Q: The target is acyl carrier protein from Streptomyces: MTSTASARETVTAALTGKFEVLPQALRPEQPLAELGLESLDVVELIYTVNRDLGIRIGEDEVTTWNTLGELLALAEARTGCR

The starting minibinder is: SRIERLRRLLERLRELIRDFDRRYYFAYRLVEEEIEELEEEARRHHHDKKASERIRRKYRRILRFLRWLIREVEEDMRQ

Folding the sequences together gives this model.
């Protein structure tokens, strides 16, 4: 599973599953903090995304101030640069 | 106490990663800092009921993170 759709699906599944974010709250302009994530949650999210997609996003590249759209774009770019 | 429980889990995590994997050092340092901050908050506000609720929520987030990370390190060691 290495497609761009896979990156979006992976991030979305983690947010709705592990972090219980309501699907209707998943808008690209939303900062992760407004989805209820704190710093440790973001680290967990990044590790999950890295592991599931086989990519490397540094834990220091994403904070709670980043938006969902920014995270998705980063994950998609790193999946394309394997 | 709750802080002592977190400290024991942090030590277990340290032992699991002590020999090898730099990918976990950032997460380890971050959670160590979160525990230190929680300990300071608990000491500063132990007479404040509203602060107690906030401290309890932070404790649960840290505990969940530590349990998850320990599992992840253990899984990585098998692969």

A: Nothing here has been tested in an assay, so every structure and every effect on binding is a computed prediction.

Q: The first round makes Y24E and F65Y in the binder. Tyr24 rests against the target's Tyr47, and Phe65 against its Leu40, Val43 and Glu44. What happens?

A: Predicted binding is much weaker, with no reliable placement of the binder. Glutamate puts a charge where a ring lay, and tyrosine brings a hydroxyl to a largely greasy patch. Either could be responsible. The starting design remains the baseline.

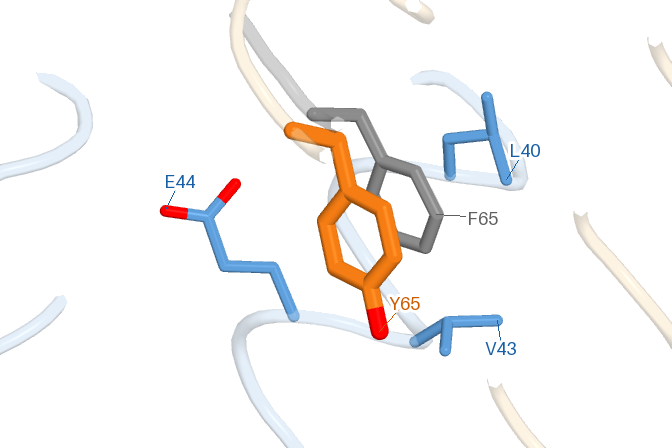
F65Y beside the target's Leu40, Val43 and Glu44, with the old side chain gray, the new one orange and target residues blue. Here and below, any dashes link polar atoms that lie close in one sampled model; only those that persist from model to model count as bonds in the text.

Q: What about A27W with D76Y? The binder's Ala27 grazes the target's Val43, while Asp76 has no lasting contact.

A: The calculation strongly disfavors the pair and leaves the binding position uncertain. Tryptophan may be too bulky for the space alanine occupies, though its effect cannot be separated from that of Tyr76. Neither is kept.

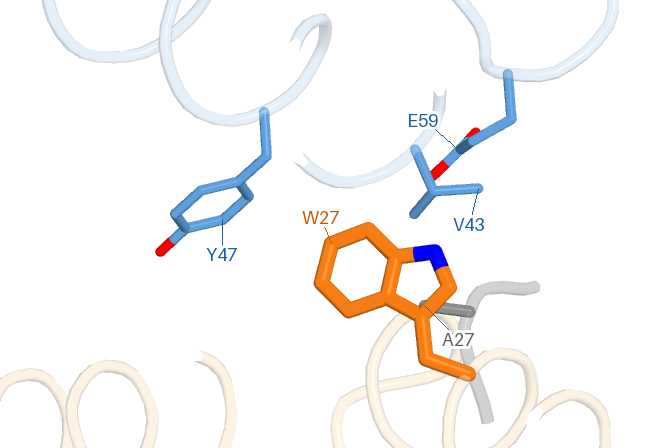
A27W with the target's Val43, Tyr47 and Glu59.

Q: Next is F26L alone, in the binder's second helix, where Phe26 lies against the target's Glu59.

A: It is predicted to bind worse, so phenylalanine stays. Leucine still reaches Glu59, but a broad, flat ring probably covers that surface better than a smaller, branched side chain.

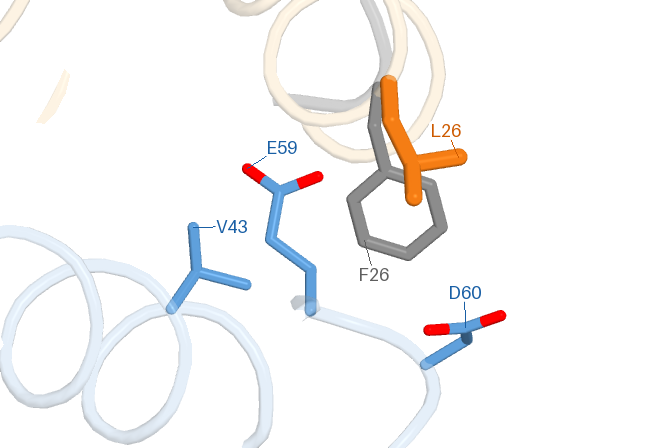
F26L near the target's Val43, Glu59 and Asp60.

Q: And Y24L with I62L? The binder's Tyr24 meets the target's Tyr47, and Ile62 meets its Leu40.

A: Predicted binding is reduced, and the baseline stands. Leu24 keeps contact with Tyr47, while Leu62 only brushes Leu40. The binder's Asp76 gains a salt bridge to the target's Arg51, which apparently does not compensate. Both mutations preserve hydrophobic character, so the cost may lie in shape.

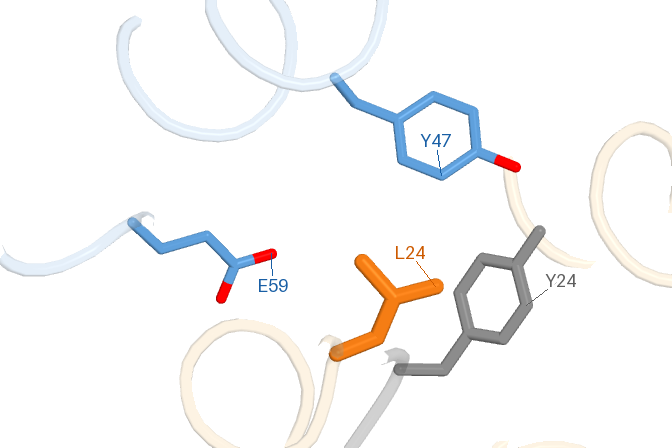
Y24L with the target's Tyr47 and Glu59.

Q: Now take F26E and D76N. The binder's Phe26 contacts the target's Glu59, and Asp76 has no steady partner in the baseline.

A: This variant is predicted to bind far worse and is dropped. No dependable complex emerges. Glu26 would give up the ring and face another negative charge, a plausible penalty, although Asn76 may contribute.

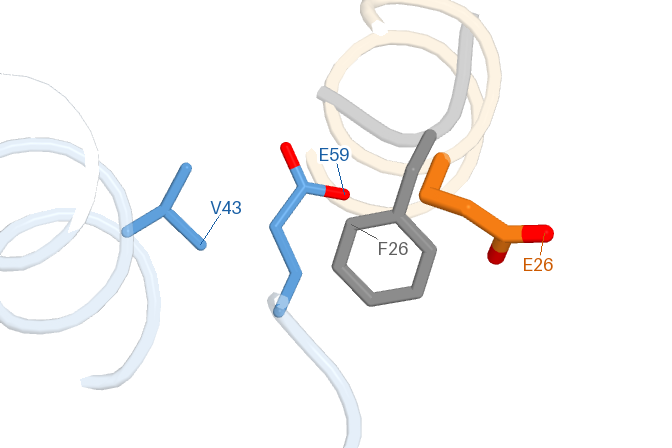
F26E near the target's Val43 and Glu59.

Q: The next round combines R61H and W68R in the third helix. The binder's Arg61 forms salt bridges with the target's Glu38 and Asp41, and Trp68 leans on its Glu44 and Tyr47.

A: Together they are predicted to weaken binding greatly, leaving the binder without a clear position. Histidine is shorter than arginine and mostly neutral, so it is a poor substitute in salt bridges. Arg68 also removes an aromatic surface. Both are discarded.

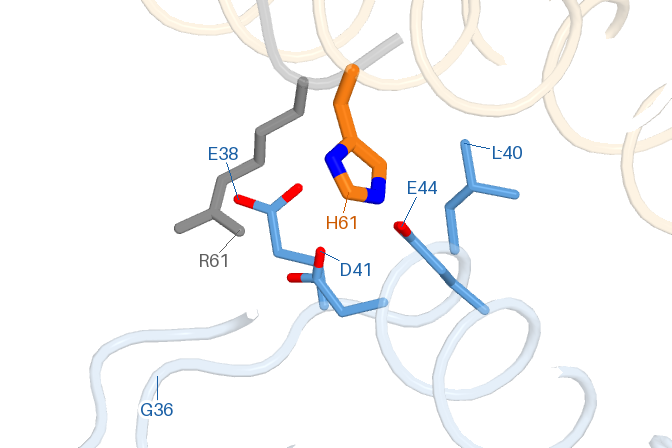
R61H among the target's Gly36, Glu38, Leu40, Asp41 and Glu44.

Q: How do R23F, L30S and W68G fare? The binder's Arg23 skims the target's Tyr47 and Glu59, Leu30 sits against Ser39 and Leu40, and Trp68 against Glu44 and Tyr47.

A: Predicted binding falls sharply, and the arrangement of the complex is unresolved. Serine and glycine strip away nonpolar bulk, and glycine tends to loosen helices. Those are likely costs, but Phe23's share is unknown. The baseline is unchanged.

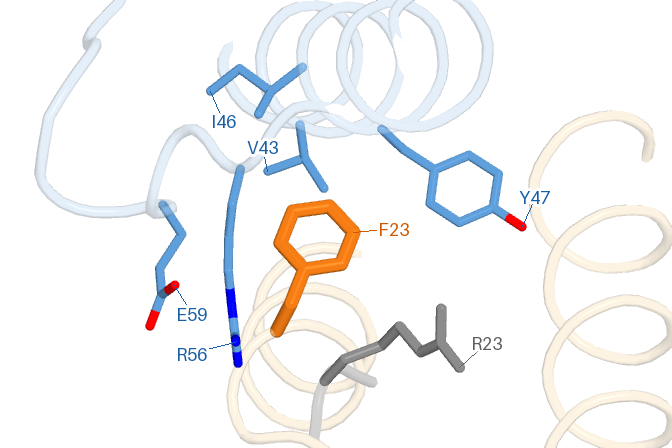
R23F with the target's Val43, Ile46, Tyr47, Arg56 and Glu59.

Q: What does K58S do? Lys58, in the binder's third helix, makes no sustained contact with the target.

A: Predicted binding is essentially unchanged. Serine finds no partner either, which suggests the interface depends little on this side chain. Lysine is retained.

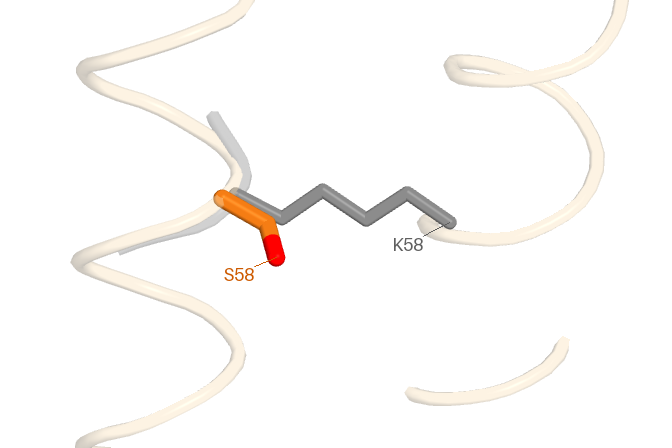
K58S, with no target residue close enough to be drawn.

Q: Then come Y24H, W68R and Q79P. The binder's Tyr24 and Trp68 both touch the target's Tyr47, with Trp68 also reaching Glu44. Gln79, at the binder's end, has no regular contact.

A: The set is heavily disfavored by the calculation, and none of it carries forward. The binder cannot be placed with confidence. Making both of these neighbors of Tyr47 more polar seems a likelier cause than the terminal proline, though no mutation is isolated.

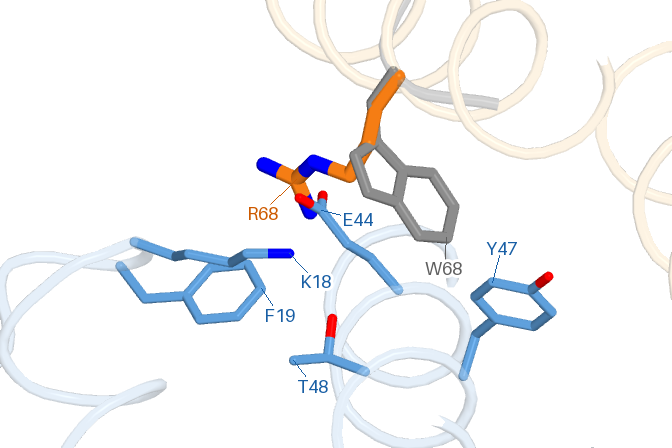
W68R laid onto the baseline's pose, with the target's Lys18, Phe19, Glu44, Tyr47 and Thr48.

Q: What about W68F by itself, again replacing the binder's tryptophan against the target's Glu44 and Tyr47?

A: Predicted binding is stronger, and this becomes the baseline. Phenylalanine keeps the same partners, so the contacts alone do not explain the gain. A smaller ring may fit more comfortably while still offering the nonpolar surface that arginine and glycine lack.

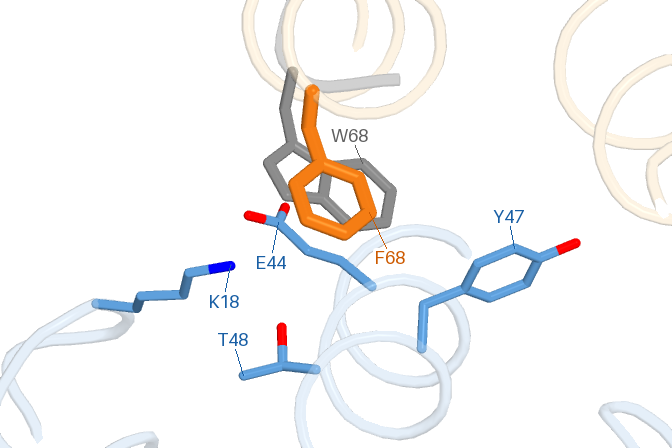
W68F beside the target's Lys18, Glu44, Tyr47 and Thr48.

Q: Next are R61E, R64L and F65V. The binder's Arg61 pairs with the target's Glu38 and Asp41. Arg64 now bridges to Asp41 and Glu44, touches Phe19 and hydrogen-bonds to the backbone of Lys18. Phe65 covers Leu40, Val43 and Glu44.

A: The variant is predicted to bind much worse, with no trustworthy docking, and is set aside. Glu61 would face like charges, Leu64 cannot form salt bridges, and Val65 offers less hydrophobic surface. Any of these could account for the loss.

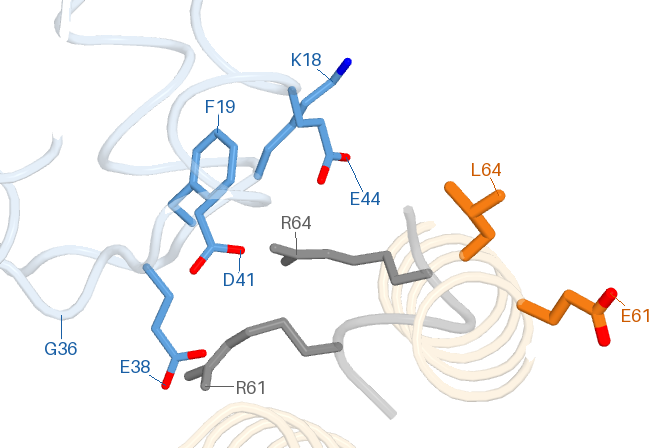
R64L and R61E with the target's Lys18, Phe19, Gly36, Glu38, Asp41 and Glu44.

Q: And A42V with R64K? The binder's Ala42 has no stable target contact, while Arg64 reaches the target's Lys18, Phe19, Asp41 and Glu44.

A: Predicted binding is improved, and both join the baseline. Lys64 keeps only the salt bridge to Glu44, Val42 stays off the target, and the binder's Arg23 loses a backbone hydrogen bond with the target's Tyr47. These losses do not explain the gain. Lysine does preserve a positive charge by the acidic patch, but neither mutation can be credited alone.

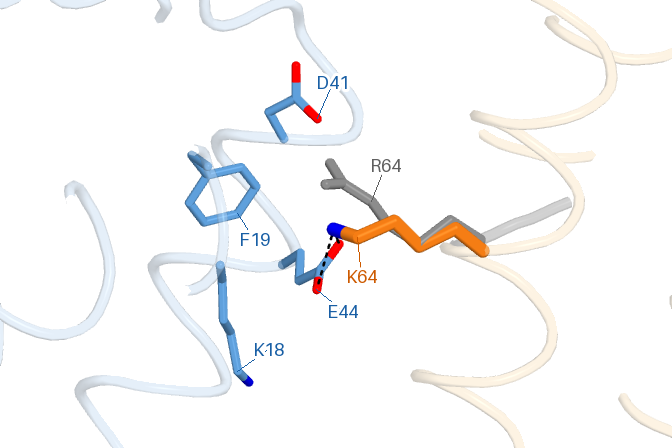
R64K near the target's Lys18, Phe19, Asp41 and Glu44.

Q: L69M follows, in the binder's third helix, where Leu69 nestles against the target's Tyr47.

A: Predicted binding stays about level, so the mutation is not adopted. Methionine touches the same ring, and the two similarly sized nonpolar side chains seem to serve equally well.

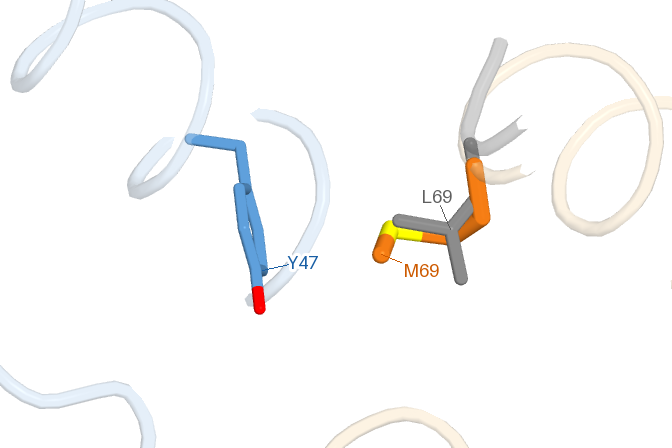
L69M next to the target's Tyr47.

Q: How about Y24I, E72D and E75Y? The binder's Tyr24 contacts the target's Tyr47, Glu72 forms a salt bridge with its Arg51, and Glu75 lightly touches that arginine.

A: They are predicted to weaken binding severely, and the baseline holds. No convincing complex is found. The shorter Asp72 may struggle to reach Arg51, Tyr75 removes a nearby negative charge, and Ile24 gives up a ring. Their separate effects are unknown.

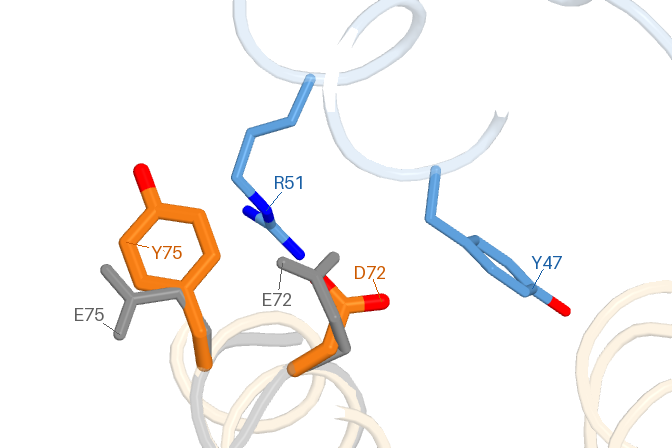
E72D and E75Y laid onto the baseline's pose, with the target's Tyr47 and Arg51.

Q: Now D21G, E34N and L69M come together. The binder's Asp21 lies in a loop without a steady target contact, Glu34 meets the target's Leu40, and Leu69 its Tyr47.

A: This combination is predicted to bind better and becomes the baseline. Asn34 and Met69 keep the same partners, and Gly21 gains none. Since L69M alone made little difference, the other mutations or the combination probably matter. Asparagine removes a negative charge near an acidic surface, and glycine may ease the loop's turn, but the contacts establish neither explanation.

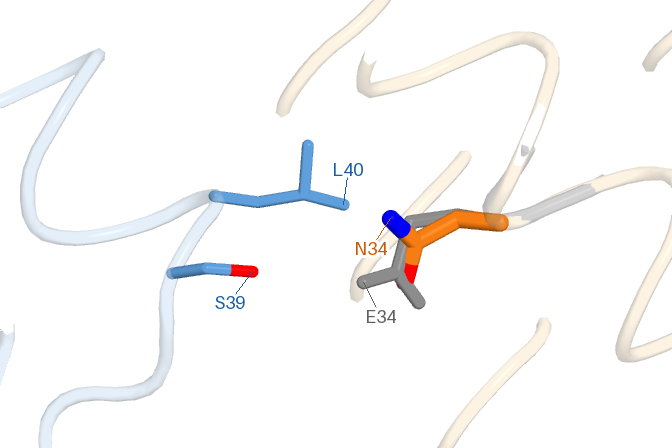
E34N beside the target's Ser39 and Leu40.

Q: What of Y24W, L30N and F68H? The binder's Tyr24 touches the target's Tyr47, Leu30 now spans Ser39, Leu40 and Val43, and Phe68 meets Glu44 and Tyr47.

A: Predicted binding is far weaker, with the binder's location in doubt, so all are rejected. Asn30 and His68 bring polar groups to positions that seem to suit nonpolar ones, and Trp24 may crowd its neighbors. The blame cannot be apportioned.

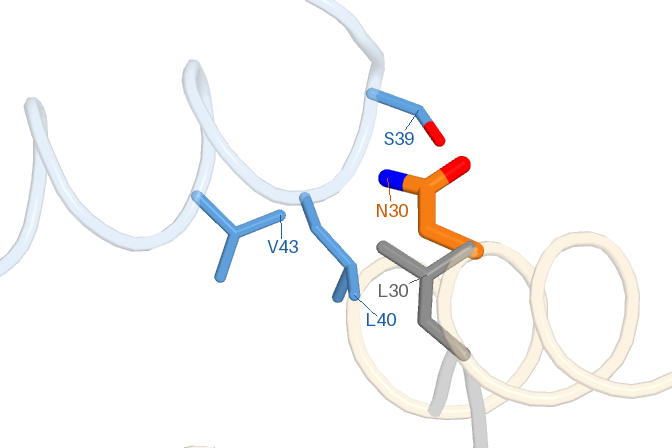
L30N with the target's Ser39, Leu40 and Val43.

Q: Take R7W, K64R and E72V. Arg7, in the binder's first helix, has no persistent target contact. Lys64 pairs with the target's Glu44, and Glu72 lies against Arg51, forming a salt bridge and a backbone hydrogen bond.

A: The calculation disfavors them, and they are not kept. Trp7 remains off the target. Arg64 regains the target's Phe19 and Asp41 alongside Glu44, while Val72 touches Tyr47 and Arg51 without polar bonds. The binder's Glu75 trades its packing against Arg51 for a salt bridge, and Asp76 loses its own bridge there. A poorer hold on Arg51 may be the cost, though reverting to Arg64 or adding Trp7 could also matter.

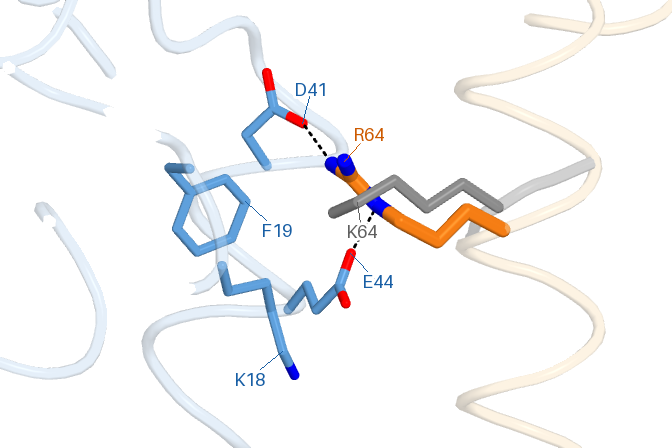
K64R with the target's Lys18, Phe19, Asp41 and Glu44.

Q: Which design comes out best overall?

A: The one carrying D21G, E34N, A42V, R64K, W68F and L69M. Its predicted binding is much stronger than the starting design's, and its interface is modelled with confidence.

Its sequence is: SRIERLRRLLERLRELIRDFGRRYYFAYRLVEENIEELEEEVRRHHHDKKASERIRRKYRRILKFLRFMIREVEEDMRQ

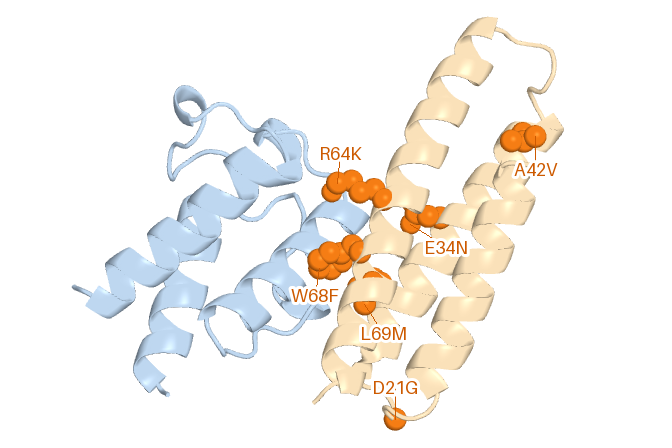
The final complex, with the target pale blue, the binder pale orange and side chains that differ from the start as orange spheres.

Q: So what does this target want from a binder?

A: The predictions favor a nonpolar center with complementary charges at its edges, presented by the binder's second and third helices. Binder residues Leu30, Val31 and Phe65 cover the target's Leu40, with neutral Asn34 alongside, and Phe26, Leu30 and Phe65 meet its Val43. The target's Tyr47 is surrounded by the binder's Tyr24, Phe68 and Met69. Single mutations give the clearest guidance: phenylalanine is favored over leucine at binder position 26 and over tryptophan at 68, while 69 accepts leucine or methionine.

At the edges, the favored design sets its Arg61 against the target's Glu38 and Asp41, and its Lys64 against Glu44. Its acidic Glu72, Glu75 and Asp76 gather around the target's Arg51.

The predictions argue against replacing Tyr24, making the binder's central side chains polar or very small, adding bulk at 27, or disrupting those charge pairs, although these warnings rest on combined mutations. They also caution against simply adding contacts, since extra salt bridges appear in variants predicted to bind worse.